User: The target is a DUF6916 domain-containing protein from Bacteroidota: MDITLLSADNFNSLLNAVFTIKFSEEIQLDAELISVTEFNSYSPLQRTPFSLVFRTQQKNEYYQQGIFTVIHPEEGNLELFLTPLGFDEAGMKYEAVFS
The starting antibody Fv is: VH: QVQLQQSDAELVKPGASVKISCKASGYTFTNYAMHWVKQKPEQGLEWIGYIIPYYGGAKYNEKFKGKATLTADKSSSTAYMQLNSLTSEDSAVYFCKMNSADYWGQGTTLTVSS VL: DIVMTQSQKFMSTSLGNRVSVTCKASQNVGIMLAWFQQKPGQSPKTLIYSASTRHSGVPDRFTGSGSGTDFTLTINNVQSEDLAEYFCQQEYSTPYTFGGGTKLEIK

Predicted complex (target, then binder):
């Protein structure tokens, strides 16, 4: 799927849905889409910049930034650059930014 | 094994531009960000930014916006940093590094002298 | 920007001793902190990431501890090859800032 064609609206209906993040051939973790946020800034691009935050249930570890496959069983796969944002009470958060 | 090979030292005049290269091998270049770091002996280490070769997008430390331009060539597995409008303050050793924690290049010394 | 402070600029020790290098963040960075070793004339080498996880090939005598704002790199049984400068870096929020460094000398 071509990520240059995506907007925040493509993900608003998926808020709180569970995705799978494939961190390696051996490591795949469930992750909840916990936020879809548009940026409050002017952009000359055709698309308003936005971010997605996914949360895994990891408590004591996390994976460093990189390109990972993010899988939704009905909507298909995306290759996203994920950056770890830190833990909250429920797990580790990862951000994908679309600008 | 992961290896990051940087281009040779540069001696340049003020006002010029320079392009430093970082050739990667031993891993899938497009799976990871390439970070750039500046080192001056008395000022320590400063994070410049990273390039995401998969997309071609970059993120910059605000202090280096306009000074540095980060690019990548997927076909040659090479990341580049261009430094513009050079002054003596840009004289430093510049490192590329894979991701935030993994591997560092050997460094490229830039000397800006009139 | 998050300021990373290494309060000791220089430390001196003897072979076999235990030393601790400290790093303080100006705000909570969780466990998103790395430690690097830089020997004279060389590029930095990663020792620790995620505050306490040793990078591949790093000897057991290097240990990282702490979370939040206060972090420690401990070197047990100091060896002659540990003559280096040690830096912390937070990986929590851009810009990913470094500490000022701690130079370890072995007498």
């Amino acid at each position: 799927m071509d990520i240059t064609l995506l907007s925040a609206d493509n993900f608003n209906s998926l808020l709180n849905a569970v995705f799978t993040i494939k961190f390696s051939e051996e490591i795949q973790l469930d992750a909840e889409l916990i936020s879809v946020t548009e940026f409050n800034s002017y952009s000359p691009l055709q698309r308003t910049p936005f971010s997605l935050v996914f949360r895994t249930q990891q408590k004591n570890e996390y994976y460093q930034q990189g390109i990972f496959t993010v899988i939704h069983p009905e909507e298909g796969n995306l290759e996203l650059f994920l950056t770890p944002l830190g833990f909250d009470e429920a797990g580790m958060k990862y951000e994908a930014v679309f600008s | 094994q992961v290896q990051l090979q940087q281009s040779d030292a540069e001696l340049v005049k003020p006002g010029a531009s320079v392009k430093i290269s970082c050739k990667a091998s031993g891993y899938t270049f497009t799976n990871y960000a390439m970070h750039w770091v500046k080192q001056k002996p008395e000022q320590g280490l400063e994070w410049i930014g990273y390039i995401i070769p998969y997309y071609g997008g970059a993120k910059y430390n605000e202090k280096f916006k306009g000074k540095a331009t980060l690019t990548a060539d997927k076909s040659s597995s090479t990341a580049y940093m261009q430094l513009n409008s050079l002054t003596s303050e840009d004289s430093a050793v510049y490192f590329c590094k894979m991701n935030s924690a993994d591997y560092w290049g050997q460094g490229t010394t830039l000397t800006v002298s009139s | 920007d998050i300021v990373m402070t290494q309060s000791q600029k220089f430390m001196s020790t003897s072979l076999g001793n235990r030393v601790s290098v400290t790093c303080k963040a100006s705000q909570n960075v969780g466990i998103m902190l790395a430690w690097f070793q830089q020997k004279p004339g060389q590029s930095p080498k990663t020792l620790i990431y995620s505050a306490s996880t040793r990078h591949s090939g790093v000897p057991d005598r290097f240990t990282g501890s702490g979370s939040g704002t206060d972090f420690t790199l401990t070197i047990n049984n100091v060896q002659s090859e540990d003559l280096a400068e040690y830096f912390c870096q937070q990986e929590y929020s851009t810009p990913y800032t470094f500490g000022g460094g701690t130079k370890l000398e072995i007498k």
Where do they meet?

Expert: Along target strands carrying I67, E79 and F81, and a loop carrying Y62, Q64 and Q65. The heavy chain (HC) covers I67, F81 and Q65, while the light chain (LC) lies against Y62, P84 and F87. Numbering is sequential along each chain. All structures and binding effects here are computed, and none has been tested experimentally.

User: HC Y54 rests on target I67 and E79, LC I31 on Y62 and F87, and HC A101 and LC Y49 graze Q64. Does a mutant with HC Y54N and A101W plus LC I31L and Y49L lose affinity?

Expert: Yes, a large loss is predicted, with no reliable binding pose. The four changes come together, so none can be singled out.

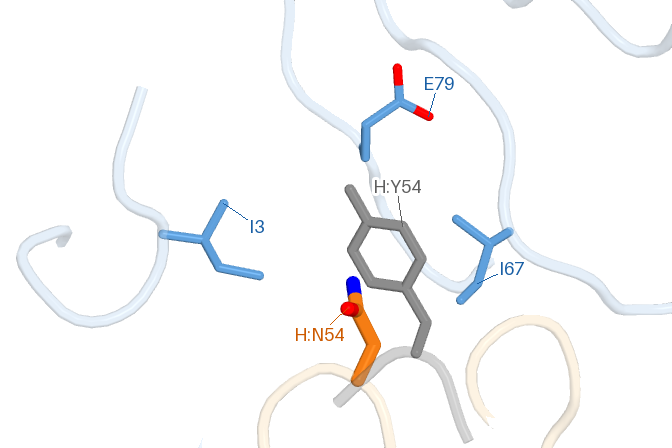
HC Y54N near target I3, I67 and E79, with the old side chain gray, the new one orange and target residues blue. Here and below, any dashes link polar atoms that lie close in one sampled model; the text goes by what most predictions agree on, which may be fewer bonds.

User: HC N31 makes a backbone hydrogen bond with target I67, HC S100 brushes Q64, and HC D102 and LC S52 have no stable contact. Do HC N31R, S100E and D102F with LC S52T reduce affinity?

Expert: No, they raise predicted affinity, and this mutant becomes the baseline. HC R31 keeps the backbone bond, adds packing and another hydrogen bond to I67, and forms a salt bridge with E79. HC E100 lies against Q64 and Q65 and bonds to the Q65 backbone, while HC F102 meets Q64. LC T52 makes no steady contact, but LC S50 gains a hydrogen bond to Y62. Pairing arginine with an acidic residue plausibly helps, though the gain belongs to the set.

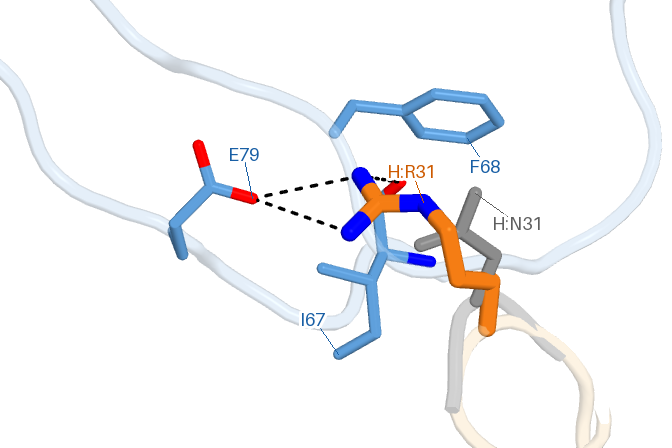
HC N31R beside target I67, F68 and E79.

User: Besides HC R31 on target I67 and E79, LC M32 contacts Y62, P84, L85 and M92, LC E91 bonds to Q64, and LC Y92 skims L85 and G86. What happens with HC R31I and LC M32F, E91Q and Y92G?

Expert: Predicted binding falls sharply, and no trustworthy pose emerges. Losing the salt bridge or crowding a rigid ring into methionine's place could each contribute.

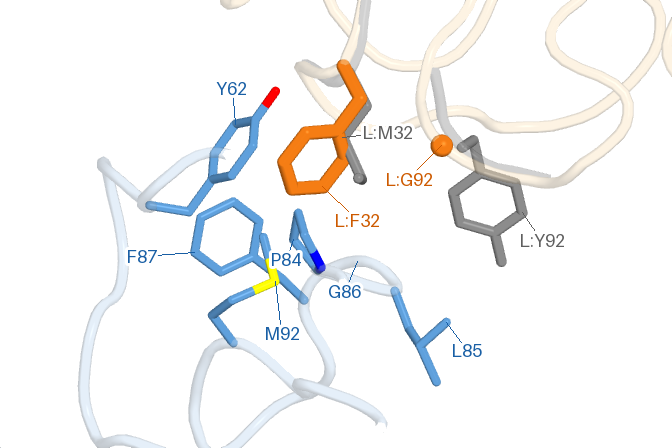
LC M32F and Y92G laid onto the baseline pose, near target Y62, P84, L85 and G86.

User: HC A33, in CDR-H1, sits against target F81. Is complex formation favored or disfavored by A33T?

Expert: Strongly disfavored in the prediction, which finds no dependable pose. Threonine adds a branch and a hydroxyl, so the space beside the F81 ring probably suits only a small side chain.

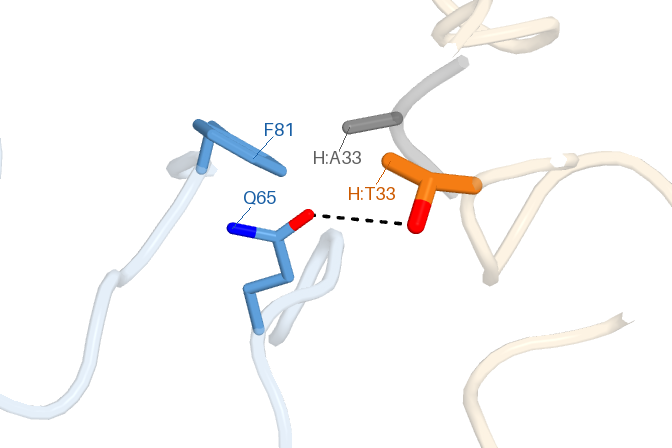
HC A33T beside target Q65 and F81.

User: HC E100, in CDR-H3, contacts target Q64 and Q65 and bonds to the Q65 backbone. Would the E100D mutant outcompete the baseline?

Expert: No, it is expected to lose by a wide margin. HC D100 only grazes Q64, and the bond from LC S50 to Y62 disappears. Aspartate holds the same charge closer to the backbone, perhaps where it lacks a good partner.

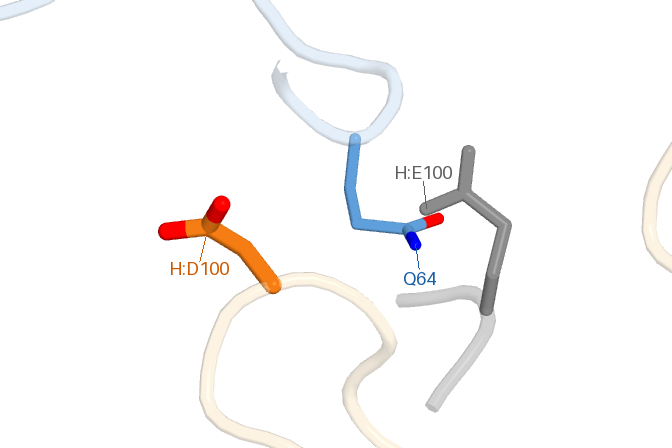
HC E100D near target Q64, with the old binder laid onto the new pose.

User: HC Y50, in CDR-H2, leans on target F81. Does the Y50L mutant lose affinity?

Expert: Yes, the predicted loss is large. Leucine misses F81 and has only a glancing contact with Q65. It is hydrophobic, but apparently lacks the reach and flat face that let tyrosine meet the ring.

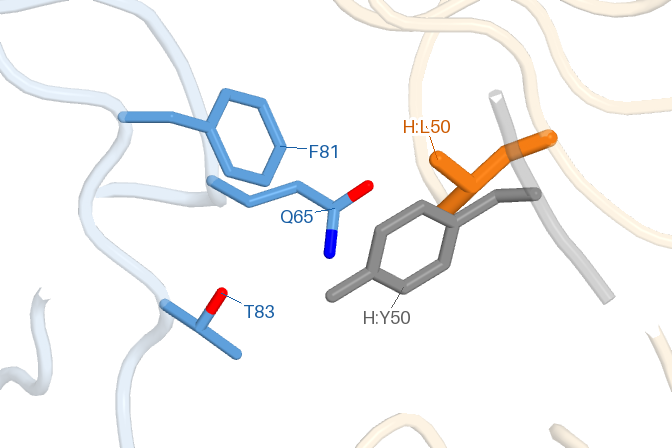
HC Y50L with target Q65, F81 and T83.

User: HC Y54, in the same loop, spans target I67 and E79. Does Y54I reduce affinity?

Expert: Yes, it greatly reduces predicted affinity. Isoleucine keeps I67 but loses E79, and neighboring HC Y55 loses both its I67 contact and its bond to the E79 backbone. The ring at 54 may therefore help position its neighbor as well as cover the target.

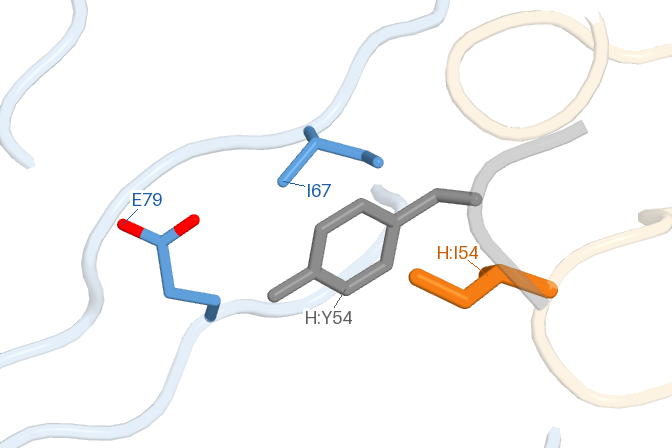
HC Y54I beside target I67 and E79.

User: Back at HC E100, with its contacts to target Q64 and Q65, what does E100S do to binding?

Expert: Predicted binding stays about the same, and the baseline keeps E100. Serine just brushes Q64, and LC S50 loses its contacts with Y62. So glutamate's extra contacts seem dispensable, and their loss alone cannot explain E100D. A short, neutral side chain appears acceptable where a short, charged one is not.

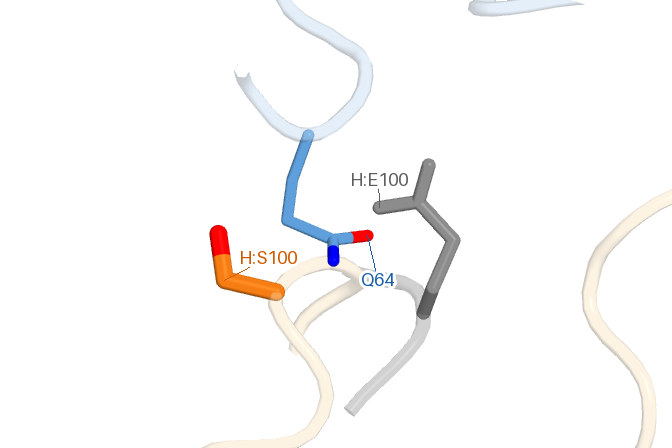
HC E100S near target Q64, with the old binder laid onto the new pose.

User: HC H35 bonds to target Q65, HC I52 contacts F81, HC Y54 covers I67 and E79, and LC Y92 skims L85 and G86. Do HC H35Y, I52M and Y54T with LC Y92V favor the complex?

Expert: They are predicted to disfavor it heavily, leaving no credible pose. Three established HC contacts change at once, so their shares are unknown.

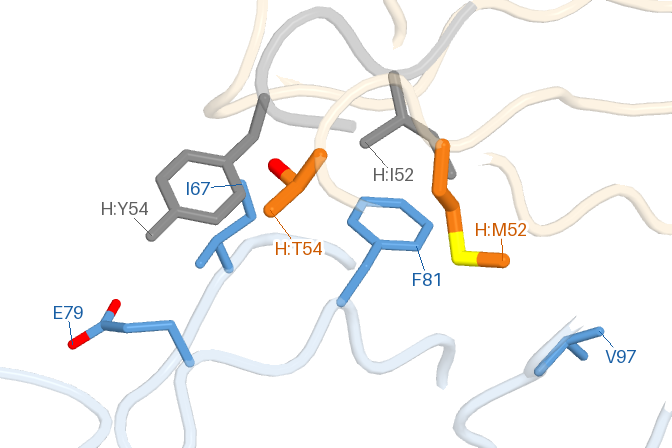
HC I52M and Y54T near target I67, E79, F81 and V97.

User: Would HC Y54G alone, removing the side chain that lies on target I67 and E79, outcompete the baseline?

Expert: No, it is predicted to fall far behind, without a settled pose. Glycine offers no packing surface and may loosen the loop. Together with Y54I, this suggests the position needs a large, flat side chain.

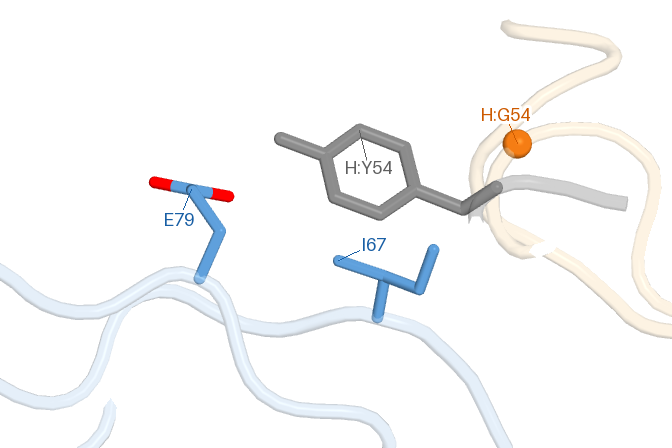
HC Y54G beside target I67 and E79.

User: HC I52 is another CDR-H2 residue against target F81. Does the I52A mutant lose affinity?

Expert: Yes, heavily in the model, and no reliable pose remains. Alanine probably leaves a hydrophobic gap. Target F81 seems to need a close fit, since adding bulk at HC 33 and removing it at HC 52 both do badly.

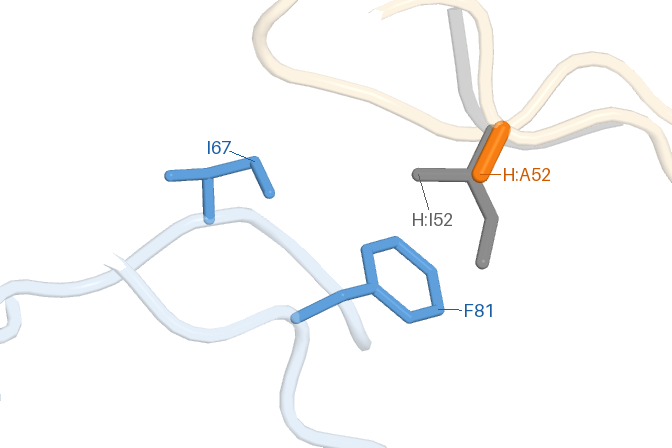
HC I52A laid onto the baseline pose, near target I67 and F81.

User: HC R31 and Y54 both engage target I67 and E79, LC Y49 grazes Q64, and LC Y96 grazes Q65 and T83. Do HC R31W and Y54F with LC Y49T and Y96F reduce affinity?

Expert: Yes, predicted affinity drops steeply, with no convincing pose. Tryptophan cannot make the salt bridge, which may matter. The accompanying changes leave open whether phenylalanine alone could serve at HC 54.

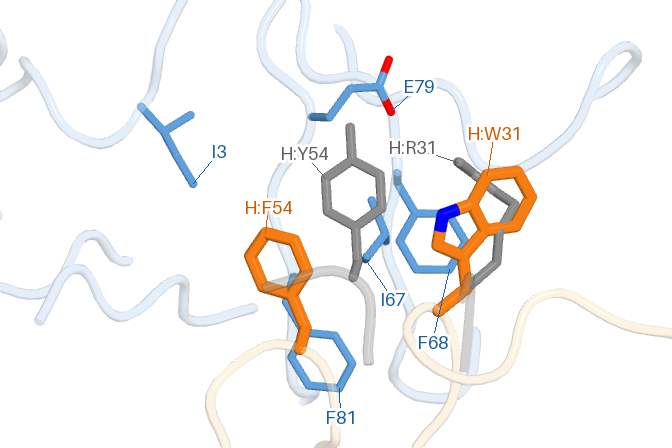
HC R31W and Y54F near target I67, F68, E79 and F81.

User: HC Y55 contacts target I3, I67, L80 and F81 and bonds to the E79 and F81 backbone. HC F102 meets Q64, LC I31 meets Y62 and F87, and LC Y49 brushes Q64. What follows from HC Y55Q and F102M with LC I31L and Y49F?

Expert: Predicted binding decreases, and the pose shifts. HC Q55 contacts I3, F81 and F98 and bonds to the F81 and V97 backbone, while HC Y54 takes over I3, L80 and the E79 backbone bond. HC R31 loses I67, HC M102 has no stable contact, and LC L31 and F49 only graze Y62 and Q64, respectively. The new contacts apparently fail to repay those lost.

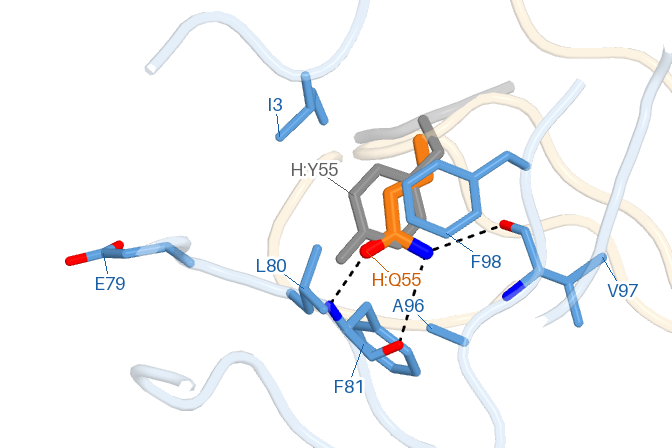
HC Y55Q near target I3, F81, V97 and F98, with the old binder laid onto the new pose.

User: HC T30 grazes target I67, HC R31 and Y54 engage I67 and E79, and LC S50 touches and bonds to Y62. Is the complex favored by HC T30H, R31S and Y54L with LC S50W?

Expert: It is strongly disfavored in the prediction, with no dependable pose. Two side chains facing E79 shrink while a bulky one arrives by Y62, and either could be responsible.

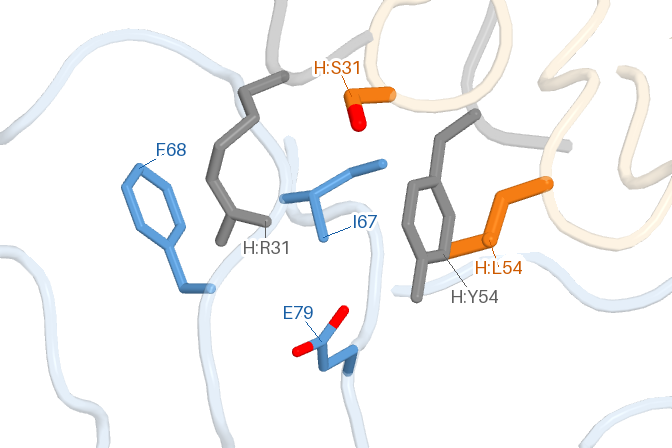
HC R31S and Y54L beside target I67, F68 and E79.

User: HC R31 hydrogen-bonds to target I67 and pairs with E79. Would R31L alone outcompete the baseline?

Expert: No, it is expected to lose badly, and no reliable pose is found. Leucine might pack against I67 but offers neither charge nor side-chain hydrogen bonds. Since the starting asparagine also supports a pose, this spot seems to prefer a polar side chain.

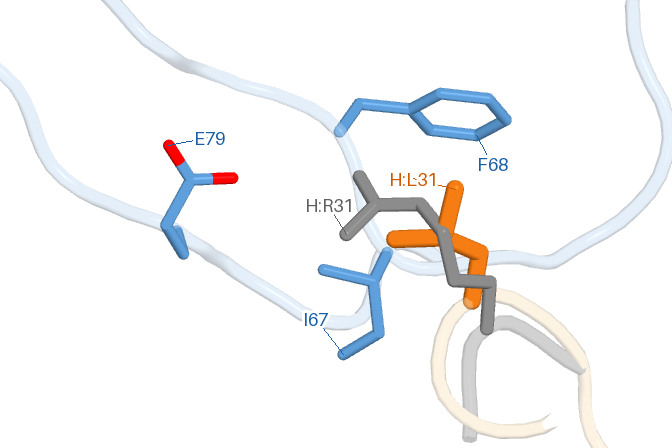
HC R31L beside target I67, F68 and E79.

User: LC H55, in CDR-L2, has no stable contact with the target. Does the H55F mutant lose affinity?

Expert: No, it gains predicted affinity and becomes the baseline. LC F55 makes no steady contact either. Elsewhere, HC A33 gains contact with Q65 and LC S50 loses its bond to Y62. These contacts do not clearly explain the gain, which may come indirectly from packing within the antibody.

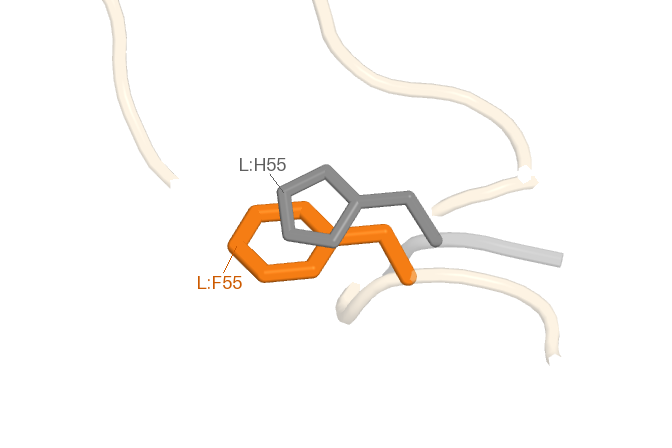
LC H55F, with no target residue close enough to be drawn.

User: HC Y50 rests on target F81, HC Y54 on I67 and E79, and HC F102 on Q64, while LC Y96 skims T83. Do HC Y50R, Y54G and F102L with LC Y96L reduce affinity?

Expert: Yes, predicted affinity falls greatly, with no credible pose. Four aromatic rings go at once, and Y54G already does badly alone, so the other changes cannot be judged separately.

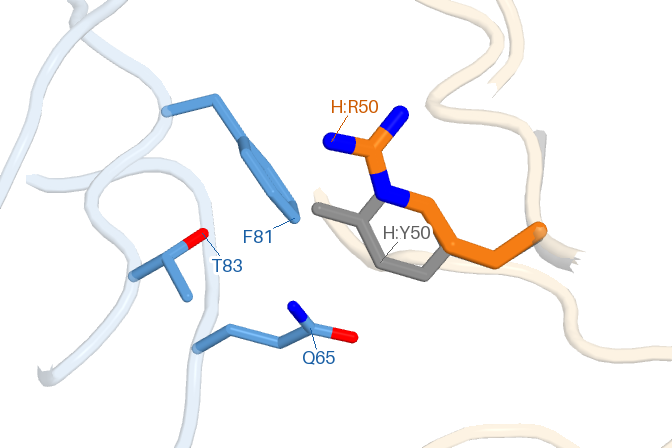
HC Y50R laid onto the baseline pose, near target Q65, F81 and T83.

User: Which design comes out best, and what does this target want?

Expert: The best carries HC N31R, S100E and D102F with LC S52T and H55F. It is predicted to bind far better than the start, with moderate confidence in its interface.

Its sequence is: VH: QVQLQQSDAELVKPGASVKISCKASGYTFTRYAMHWVKQKPEQGLEWIGYIIPYYGGAKYNEKFKGKATLTADKSSSTAYMQLNSLTSEDSAVYFCKMNEAFYWGQGTTLTVSS VL: DIVMTQSQKFMSTSLGNRVSVTCKASQNVGIMLAWFQQKPGQSPKTLIYSATTRFSGVPDRFTGSGSGTDFTLTINNVQSEDLAEYFCQQEYSTPYTFGGGTKLEIK

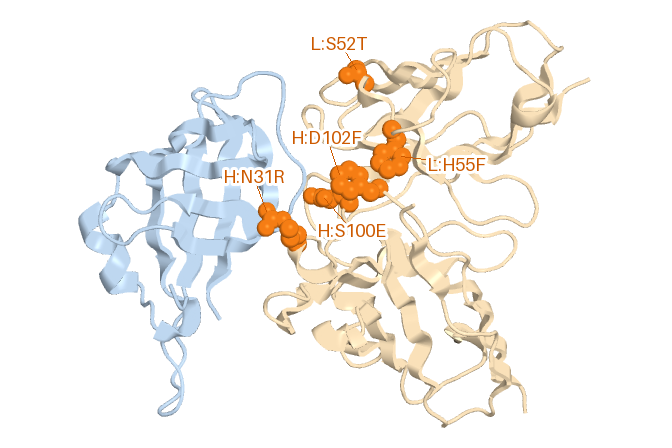
The final complex, with the target pale blue, the binder pale orange and side chains that differ from the start as orange spheres.

The predictions favor a snug enclosure for target F81, made of small HC A33, aromatic HC Y50 and hydrophobic HC I52. Beside it, they favor tyrosine at HC 54 over target I67 and E79, and arginine at HC 31 to bond with I67 and pair with E79. HC Y55 ties into the target backbone, HC H35 and N99 bond to Q65, and LC I31 and M32 cover Y62, though none of these is changed alone. HC 100 accepts glutamate or serine, and phenylalanine is preferred to histidine at LC 55, away from the target.

The predictions argue against aspartate at HC 100, a hydrophobic residue at HC 31, extra bulk at HC 33, and smaller side chains at HC 50, 52 or 54.